Student: What is the target, and where does the binder sit?

Tutor: It is a PD-(D/E)XK endonuclease-like domain-containing protein from Elstera litoralis, possibly just one domain of it. The site is an exposed strand edge beside a helix, and a 64-residue minibinder pairs its third strand with that edge.

Student: Here is the target sequence: MALWREAETVLTHPDLAPLFGADARAEVPLVGRVGDVIVSGQVDRLWVGPNEVLLADFKTNRPPPLREGGVSRAYRQQMALYRAVLSQLYLDKPVRCWLIWTDGARIMPLSEALLDDPGLLSLTLSAQTAEQR

And the starting binder: MKVRVLRRDENKVFLEFEREDGRPGLVLYQLPPGRKATVEEAVEFLREVMGLEPDEVEVVEEAQ

Here is the predicted structure of the unmutated complex.
């Protein structure tokens, strides 16, 4: 299937409109040092609202997982790292994390319980850095 | 590369940097509580991560 058609479905999805509006930022590089841990990645969409920060990443897996428990450890680690870094910038509001599966434009909010697993933040310069840049 | 300070506390500094394509990126430089983080340290961290020479990074102030 052509990737542009899937992108169009996502871009027109009514529940995703805030992520594509003028107040959202796209493809935001994120580099950080937290204690001795170095993190590096790119946030696909970042929206800073009055009561929350929403970060979202788009994934093309087929079929996508049905529930957050099926999300790969690598994706969970990626989102947990982004949340940890951005939570240090936006201290007065929660940082919410969504995975958006382009297959079917499925929105999957990731729970705090999933992302607060201490083992997720034990990464160093691992798969994210080795995968790119 | 131009770098702006977004926020600073005693132990952390947030920076925004501008890539060659004009899109900004974010940096968090955080030390343990009780340790003072300086803008100079945060910029050096960013420079090392990006593989840049010291004179390739410039801290700028944002006009109001």
């Amino acid at each position: 299937m052509a990737l542009w058609r899937e992108a169009e479905t996502v871009l027109t999805h009514p529940d995703l409109a805030p992520l594509f509006g003028a107040d959202a930022r796209a493809e935001v590089p994120l580099v950080g040092r937290v204690g001795d841990v170095i993190v590096s990645g790119q946030v696909d969409r970042l929206w800073v609202g009055p009561n929350e920060v929403l970060l979202a990443d788009f994934k093309t897996n087929r079929p996508p997982p049905l529930r957050e428990g099926g999300v790969s450890r690598a994706y969970r680690q990626q989102m947990a790292l982004y949340r940890a870094v951005l939570s240090q910038l936006y201290l007065d509001k929660p940082v919410r994390c969504w995975l958006i599966w382009t297959d079917g434009a499925r929105i999957m909010p990731l729970s705090e319980a999933l992302l607060d697993d201490p083992g997720l933040l034990s990464l160093t310069l691992s798969a994210q850095t080795a995968e790119q840049r | 590369m131009k770098v702006r300070v977004l926020r600073r506390d005693e132990n952390k500094v947030f920076l925004e940097f501008e890539r060659e394509d004009g899109r900004p990126g974010l940096v968090l430089y955080q030390l343990p509580p009780g340790r003072k983080a300086t803008v100079e340290e945060a910029v050096e961290f960013l420079r090392e991560v990006m593989g840049l020479e010291p004179d390739e990074v410039e801290v700028v102030e944002e006009a109001q």

How are mutations judged?

Tutor: Each candidate is made from the best design so far, the reference, and compared with it. Structures and binding changes alike are computed rather than measured, reflecting how a model rates each predicted interface.

Student: Does Arg7Glu, in the binder's first strand, sacrifice predicted binding strength?

Tutor: Yes, a great deal. Arg7 rests against target Leu89 and Leu91, whereas with glutamate the binder cannot be placed reliably. The shorter, acidic side chain may cover those leucines poorly.

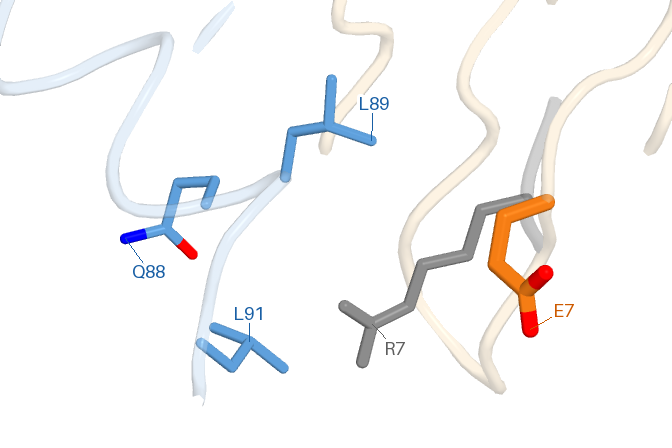
Arg7Glu laid onto the earlier pose near target Gln88, Leu89 and Leu91, with the old side chain gray, the new one orange and target residues blue. Here and below, any dashes link polar atoms that lie close in one sampled model; the text follows the consensus of the predictions, so the two can differ.

Student: Does Pro24Thr retain, exceed or fall short of the reference's predicted binding?

Tutor: It exceeds it and becomes the reference. In the third strand, Pro24 only grazes target Arg25, Val28 and Pro29. Threonine hydrogen-bonds to that arginine, a plausible source of the gain. Binder Arg7 also trades its contact with target Leu89 for a hydrogen bond to the Gln88 backbone.

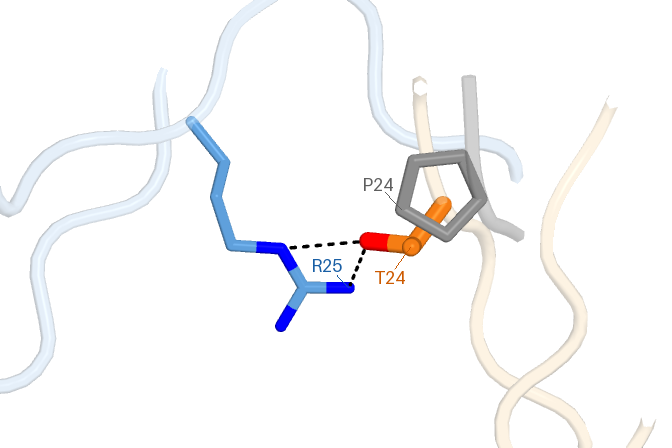
Pro24Thr beside target Arg25.

Student: True or false: the Lys36Arg candidate and the reference are predicted to bind about equally.

Tutor: True, so Lys36 stays. Neither side chain makes steady contact with the target from this loop.

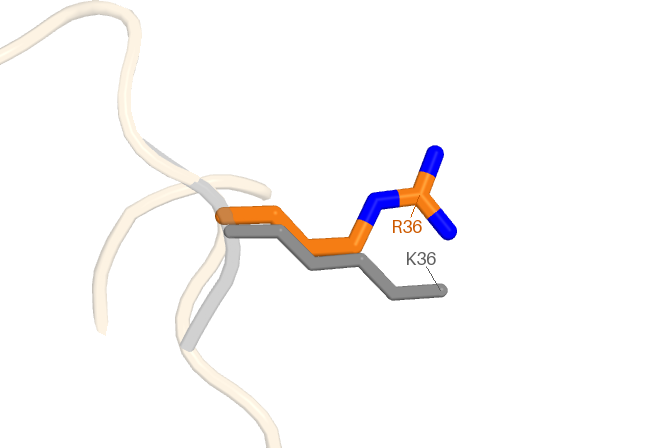
Lys36Arg, with no target residue close enough to draw.

Student: Does Ala63Glu cost any predicted strength?

Tutor: No, strength is preserved, and the reference stands. Neither alanine nor glutamate engages the target consistently from the binder's tail.

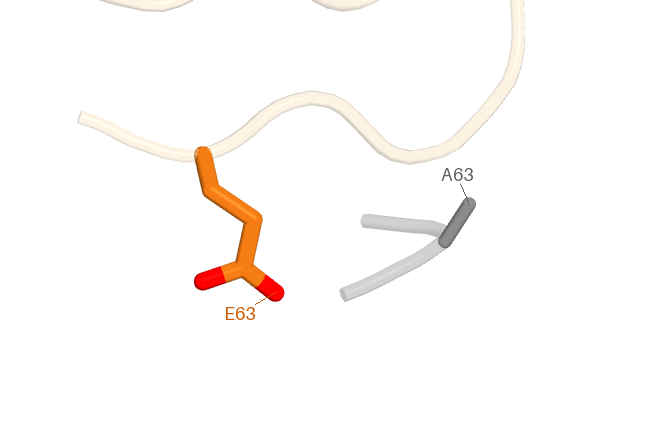
Ala63Glu, with the old binder laid onto the new pose and no target residue nearby.

Student: Does Lys12Met with Gly25Ala match, exceed or trail the reference?

Tutor: It matches its predicted binding, so neither is kept. In the second strand, Met12 leans on target Gln88, and in the third, Ala25 meets target Pro29, where the old residues hardly touch. Other contacts form, but binder Phe17 loses target Pro29 and binder Gln30 loses target Val34, so gains and losses may cancel.

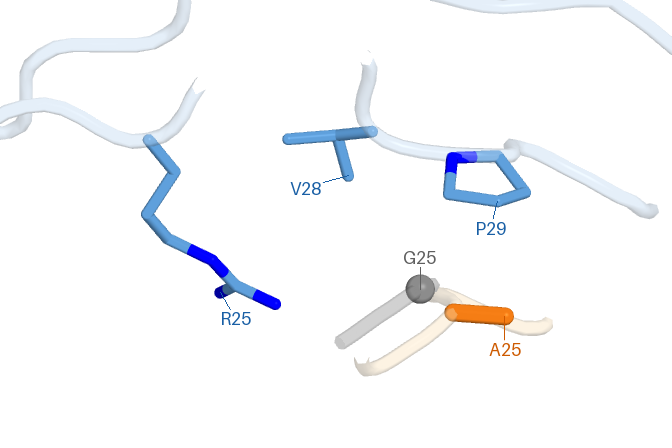
Gly25Ala near target Arg25, Val28 and Pro29.

Student: Suppose I claim that Leu26Glu with Leu31Tyr binds about as well as the reference.

Tutor: False; it is predicted to bind far worse. Binder Leu26 lies against target Val28 and forms backbone hydrogen bonds with Pro29 and Val31, while binder Leu31, in a loop, just brushes target Arg33. The candidate has no dependable placement. Charge on the pairing strand could be responsible, but this pair cannot separate the two effects.

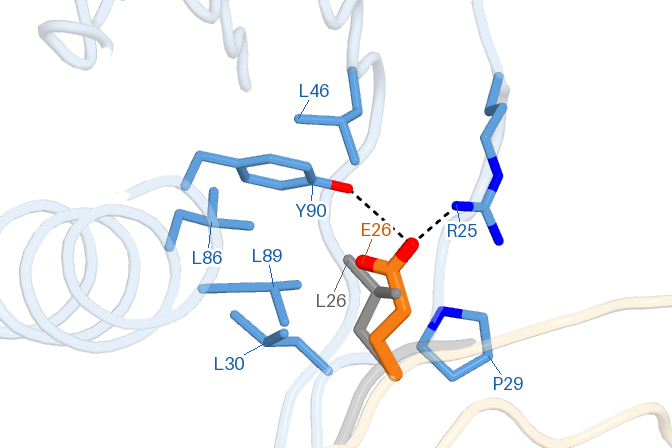
Leu26Glu amid target Arg25, Pro29, Leu30, Leu89 and Tyr90.

Student: Does Leu26Asp alone sacrifice strength?

Tutor: Yes, predicted binding weakens. Leucine's nonpolar contact and strand pairing give way to an uncertain pose. A carboxylate is costly to strip of water, which probably makes it a poor fit for this largely hydrophobic patch.

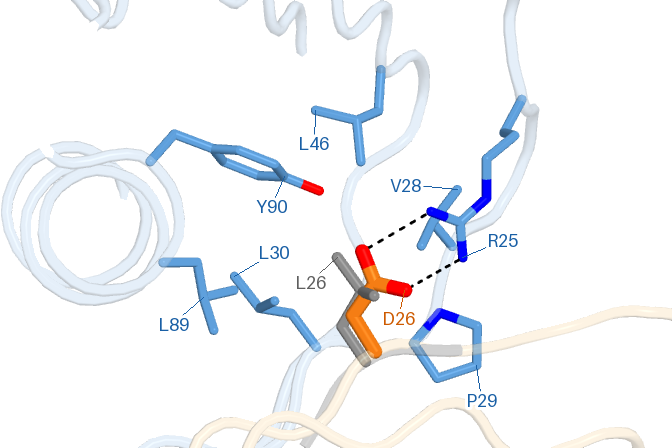
Leu26Asp near target Arg25, Val28, Pro29, Leu30 and Leu89.

Student: Where does Val27Gln stand against the reference?

Tutor: Its computed binding falls short. On the pairing strand, valine scarcely reaches target Val31, while glutamine settles against it, as does binder Phe17. These added contacts do not explain the loss.

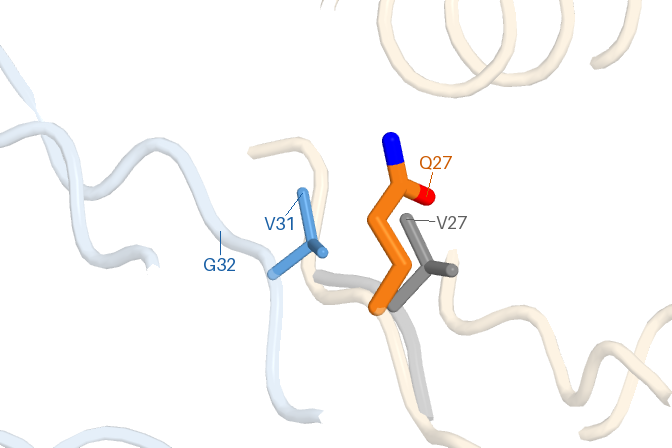
Val27Gln beside target Val31 and Gly32.

Student: True or false: Leu28Ile leaves binding about the same.

Tutor: False; it is predicted to bind far better and becomes the reference. Binder Leu28 makes backbone hydrogen bonds with target Val31 and Arg33 and touches Val85 on the helix. Isoleucine keeps all that and adds target Val34, while binder Arg7 regains target Leu89. Branching next to the backbone suits a strand, and the new shape may better fill the hydrophobic space between the target's strand and helix.

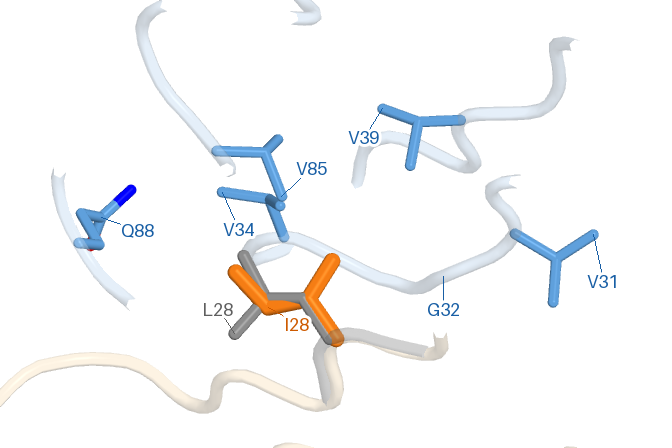
Leu28Ile among target Val31, Val34, Val39 and Val85.

Student: Does Val27Trp with Gln30Lys give up strength?

Tutor: Yes, the predicted loss is large. Binder Val27 skims target Val31, while binder Gln30 sits against target Val34 and pairs its backbone with Arg33 and Gly35. After both mutations, no trustworthy pose emerges. Tryptophan's bulk or lysine's charge near target Arg33 might disturb the pairing, but neither is isolated.

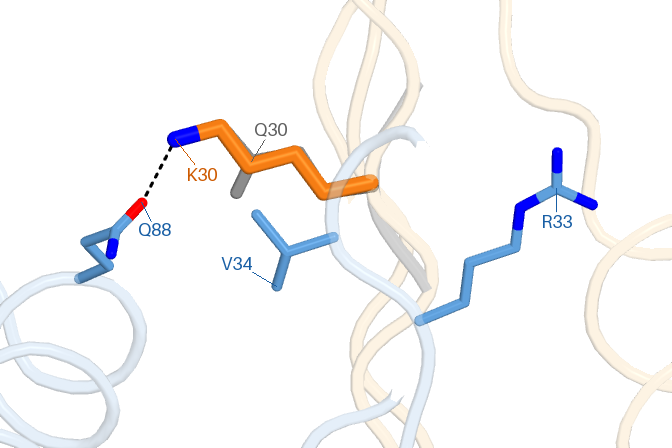
Gln30Lys near target Arg33, Val34 and Gln88.

Student: Does Glu16Pro with Ile28Phe retain, exceed or fall short of the reference's binding?

Tutor: It exceeds it in the prediction, and both mutations enter the reference. Phe28 keeps isoleucine's backbone bonds and contacts, and also presses against target Leu30, Val31, Gly32 and Val39. In the second strand, Pro16 gives up glutamate's salt bridge to target Arg25 and only grazes Leu89. Binder Leu6 and Arg7 lose their leucine contacts, while binder Arg8 meets target Leu91 and hydrogen-bonds to the backbones of Gln88 and Leu89. The ring plausibly fills the hydrophobic space more fully, but the credit belongs to the pair.

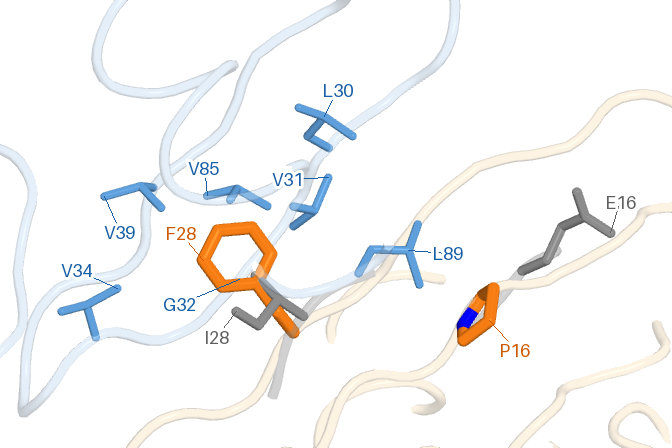
Ile28Phe and Glu16Pro with target Leu30, Val31, Val34, Val39, Val85 and Leu89.

Student: The Tyr29Phe candidate and the reference bind about equally: true or false?

Tutor: True, as modelled, so Tyr29 stays. Either ring lies against target Arg33 from the pairing strand, suggesting that the hydroxyl matters little. Binder Phe28 loses target Leu30 without evident cost.

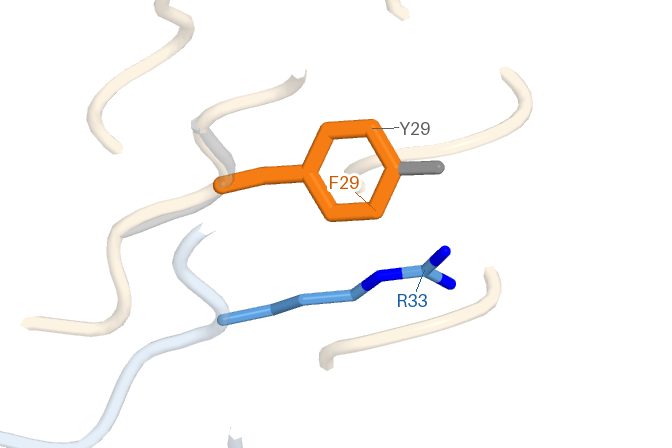
Tyr29Phe beside target Arg33.

Student: Does Tyr29Glu sacrifice strength?

Tutor: Yes, predicted binding drops sharply. Glutamate replaces the ring contact with a salt bridge to target Arg33, but binder Phe28 loses target Val34 and Val39, and binder Leu26 loses target Leu30. The charge pair apparently cannot replace a ring that may also help seat its neighbours.

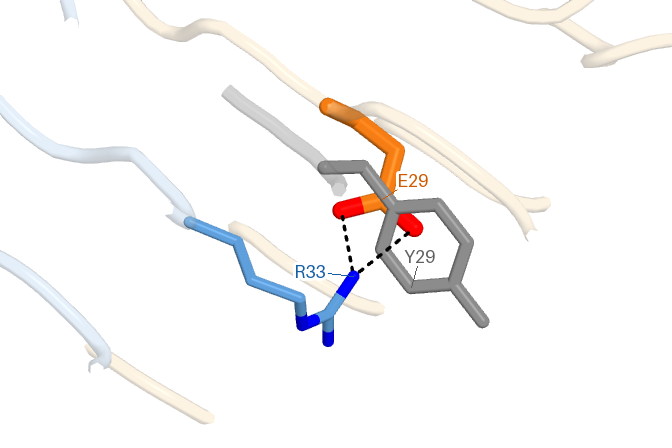
Tyr29Glu beside target Arg33.

Student: Does Phe45Gly match, beat or trail the reference?

Tutor: Its expected binding trails far behind. From the binder's helix, Phe45 covers target Gly32, Arg33 and Ile38; with glycine, the binder has no convincing placement. Glycine removes that cover and may also loosen the helix.

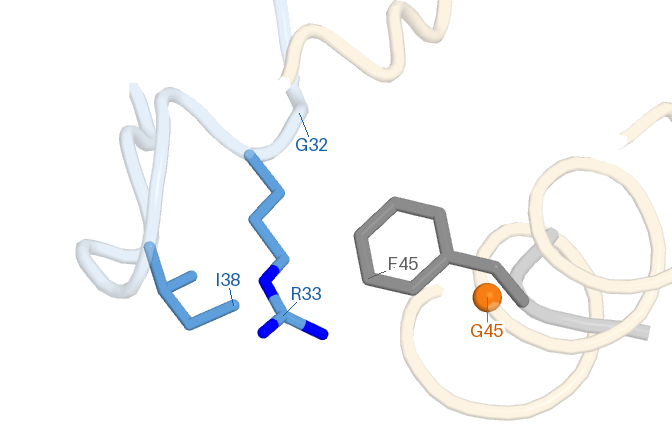
Phe45Gly near target Gly32, Arg33 and Ile38.

Student: Is it true that Val49Phe binds about as well as the reference?

Tutor: No, it is predicted to bind worse. On the same helix, Val49 touches target Val31, and phenylalanine reaches both Val31 and Ile38. The contacts do not account for the decline, though the ring may be too bulky here.

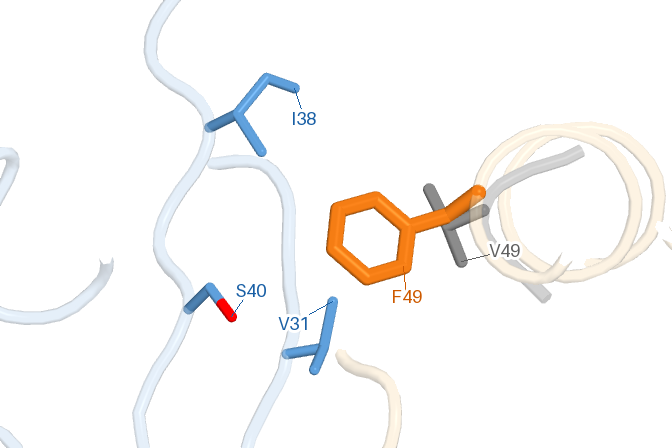
Val49Phe near target Val31, Ile38 and Ser40.

Student: Does Leu26Glu by itself cost strength?

Tutor: Yes, the computed loss is large. Glutamate keeps leucine's backbone bonds and its contact with target Leu30, and adds Leu89 and a salt bridge to Arg25. As with aspartate, the likely problem is burying charge among nonpolar residues.

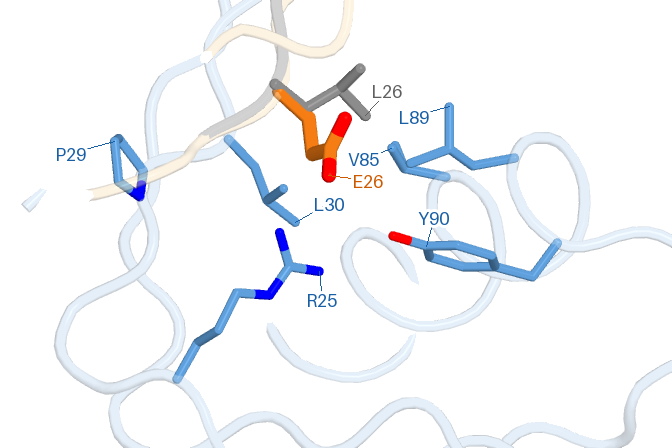
Leu26Glu among target Arg25, Pro29, Leu30 and Leu89.

Student: Which design comes out best overall?

Tutor: The one carrying Glu16Pro, Pro24Thr and, by way of isoleucine, Leu28Phe. It has a confidently modelled interface and is predicted to bind far better than the start. Its sequence is: MKVRVLRRDENKVFLPFEREDGRTGLVFYQLPPGRKATVEEAVEFLREVMGLEPDEVEVVEEAQ

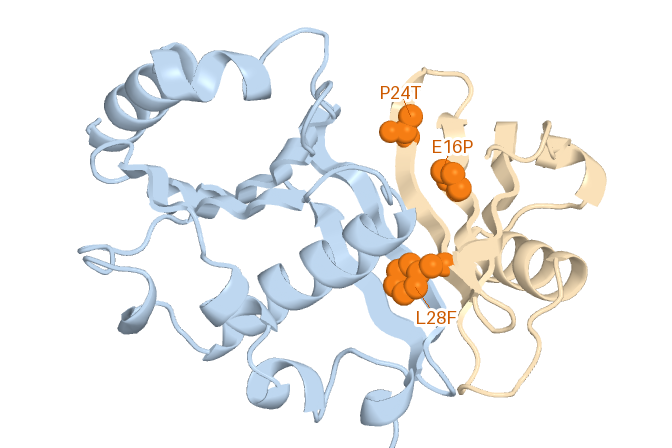
The final complex, with the target pale blue, the binder pale orange and side chains that differ from the start as orange spheres.

Student: What does this target want from a binder?

Tutor: The predictions favor a strand whose positions 26, 28 and 30 pair with the target backbone from Pro29 to Gly35. They favor leucine at 26, a hydrophobic side chain at 28 (isoleucine, or phenylalanine alongside Pro16), and an aromatic ring at 29 against target Arg33. On the binder's helix, they prefer phenylalanine at 45 and the compact valine at 49. Binder Arg8, Lys12 and Phe14 hold the target helix around Gln88, and threonine does better than proline at 24.

They disfavor acidic residues at binder positions 26 and 29, and at 7 in the starting design, along with glutamine at 27, glycine at 45 and phenylalanine at 49. An added contact or salt bridge is no guarantee of better predicted binding, especially when it displaces a well-fitting hydrophobic side chain.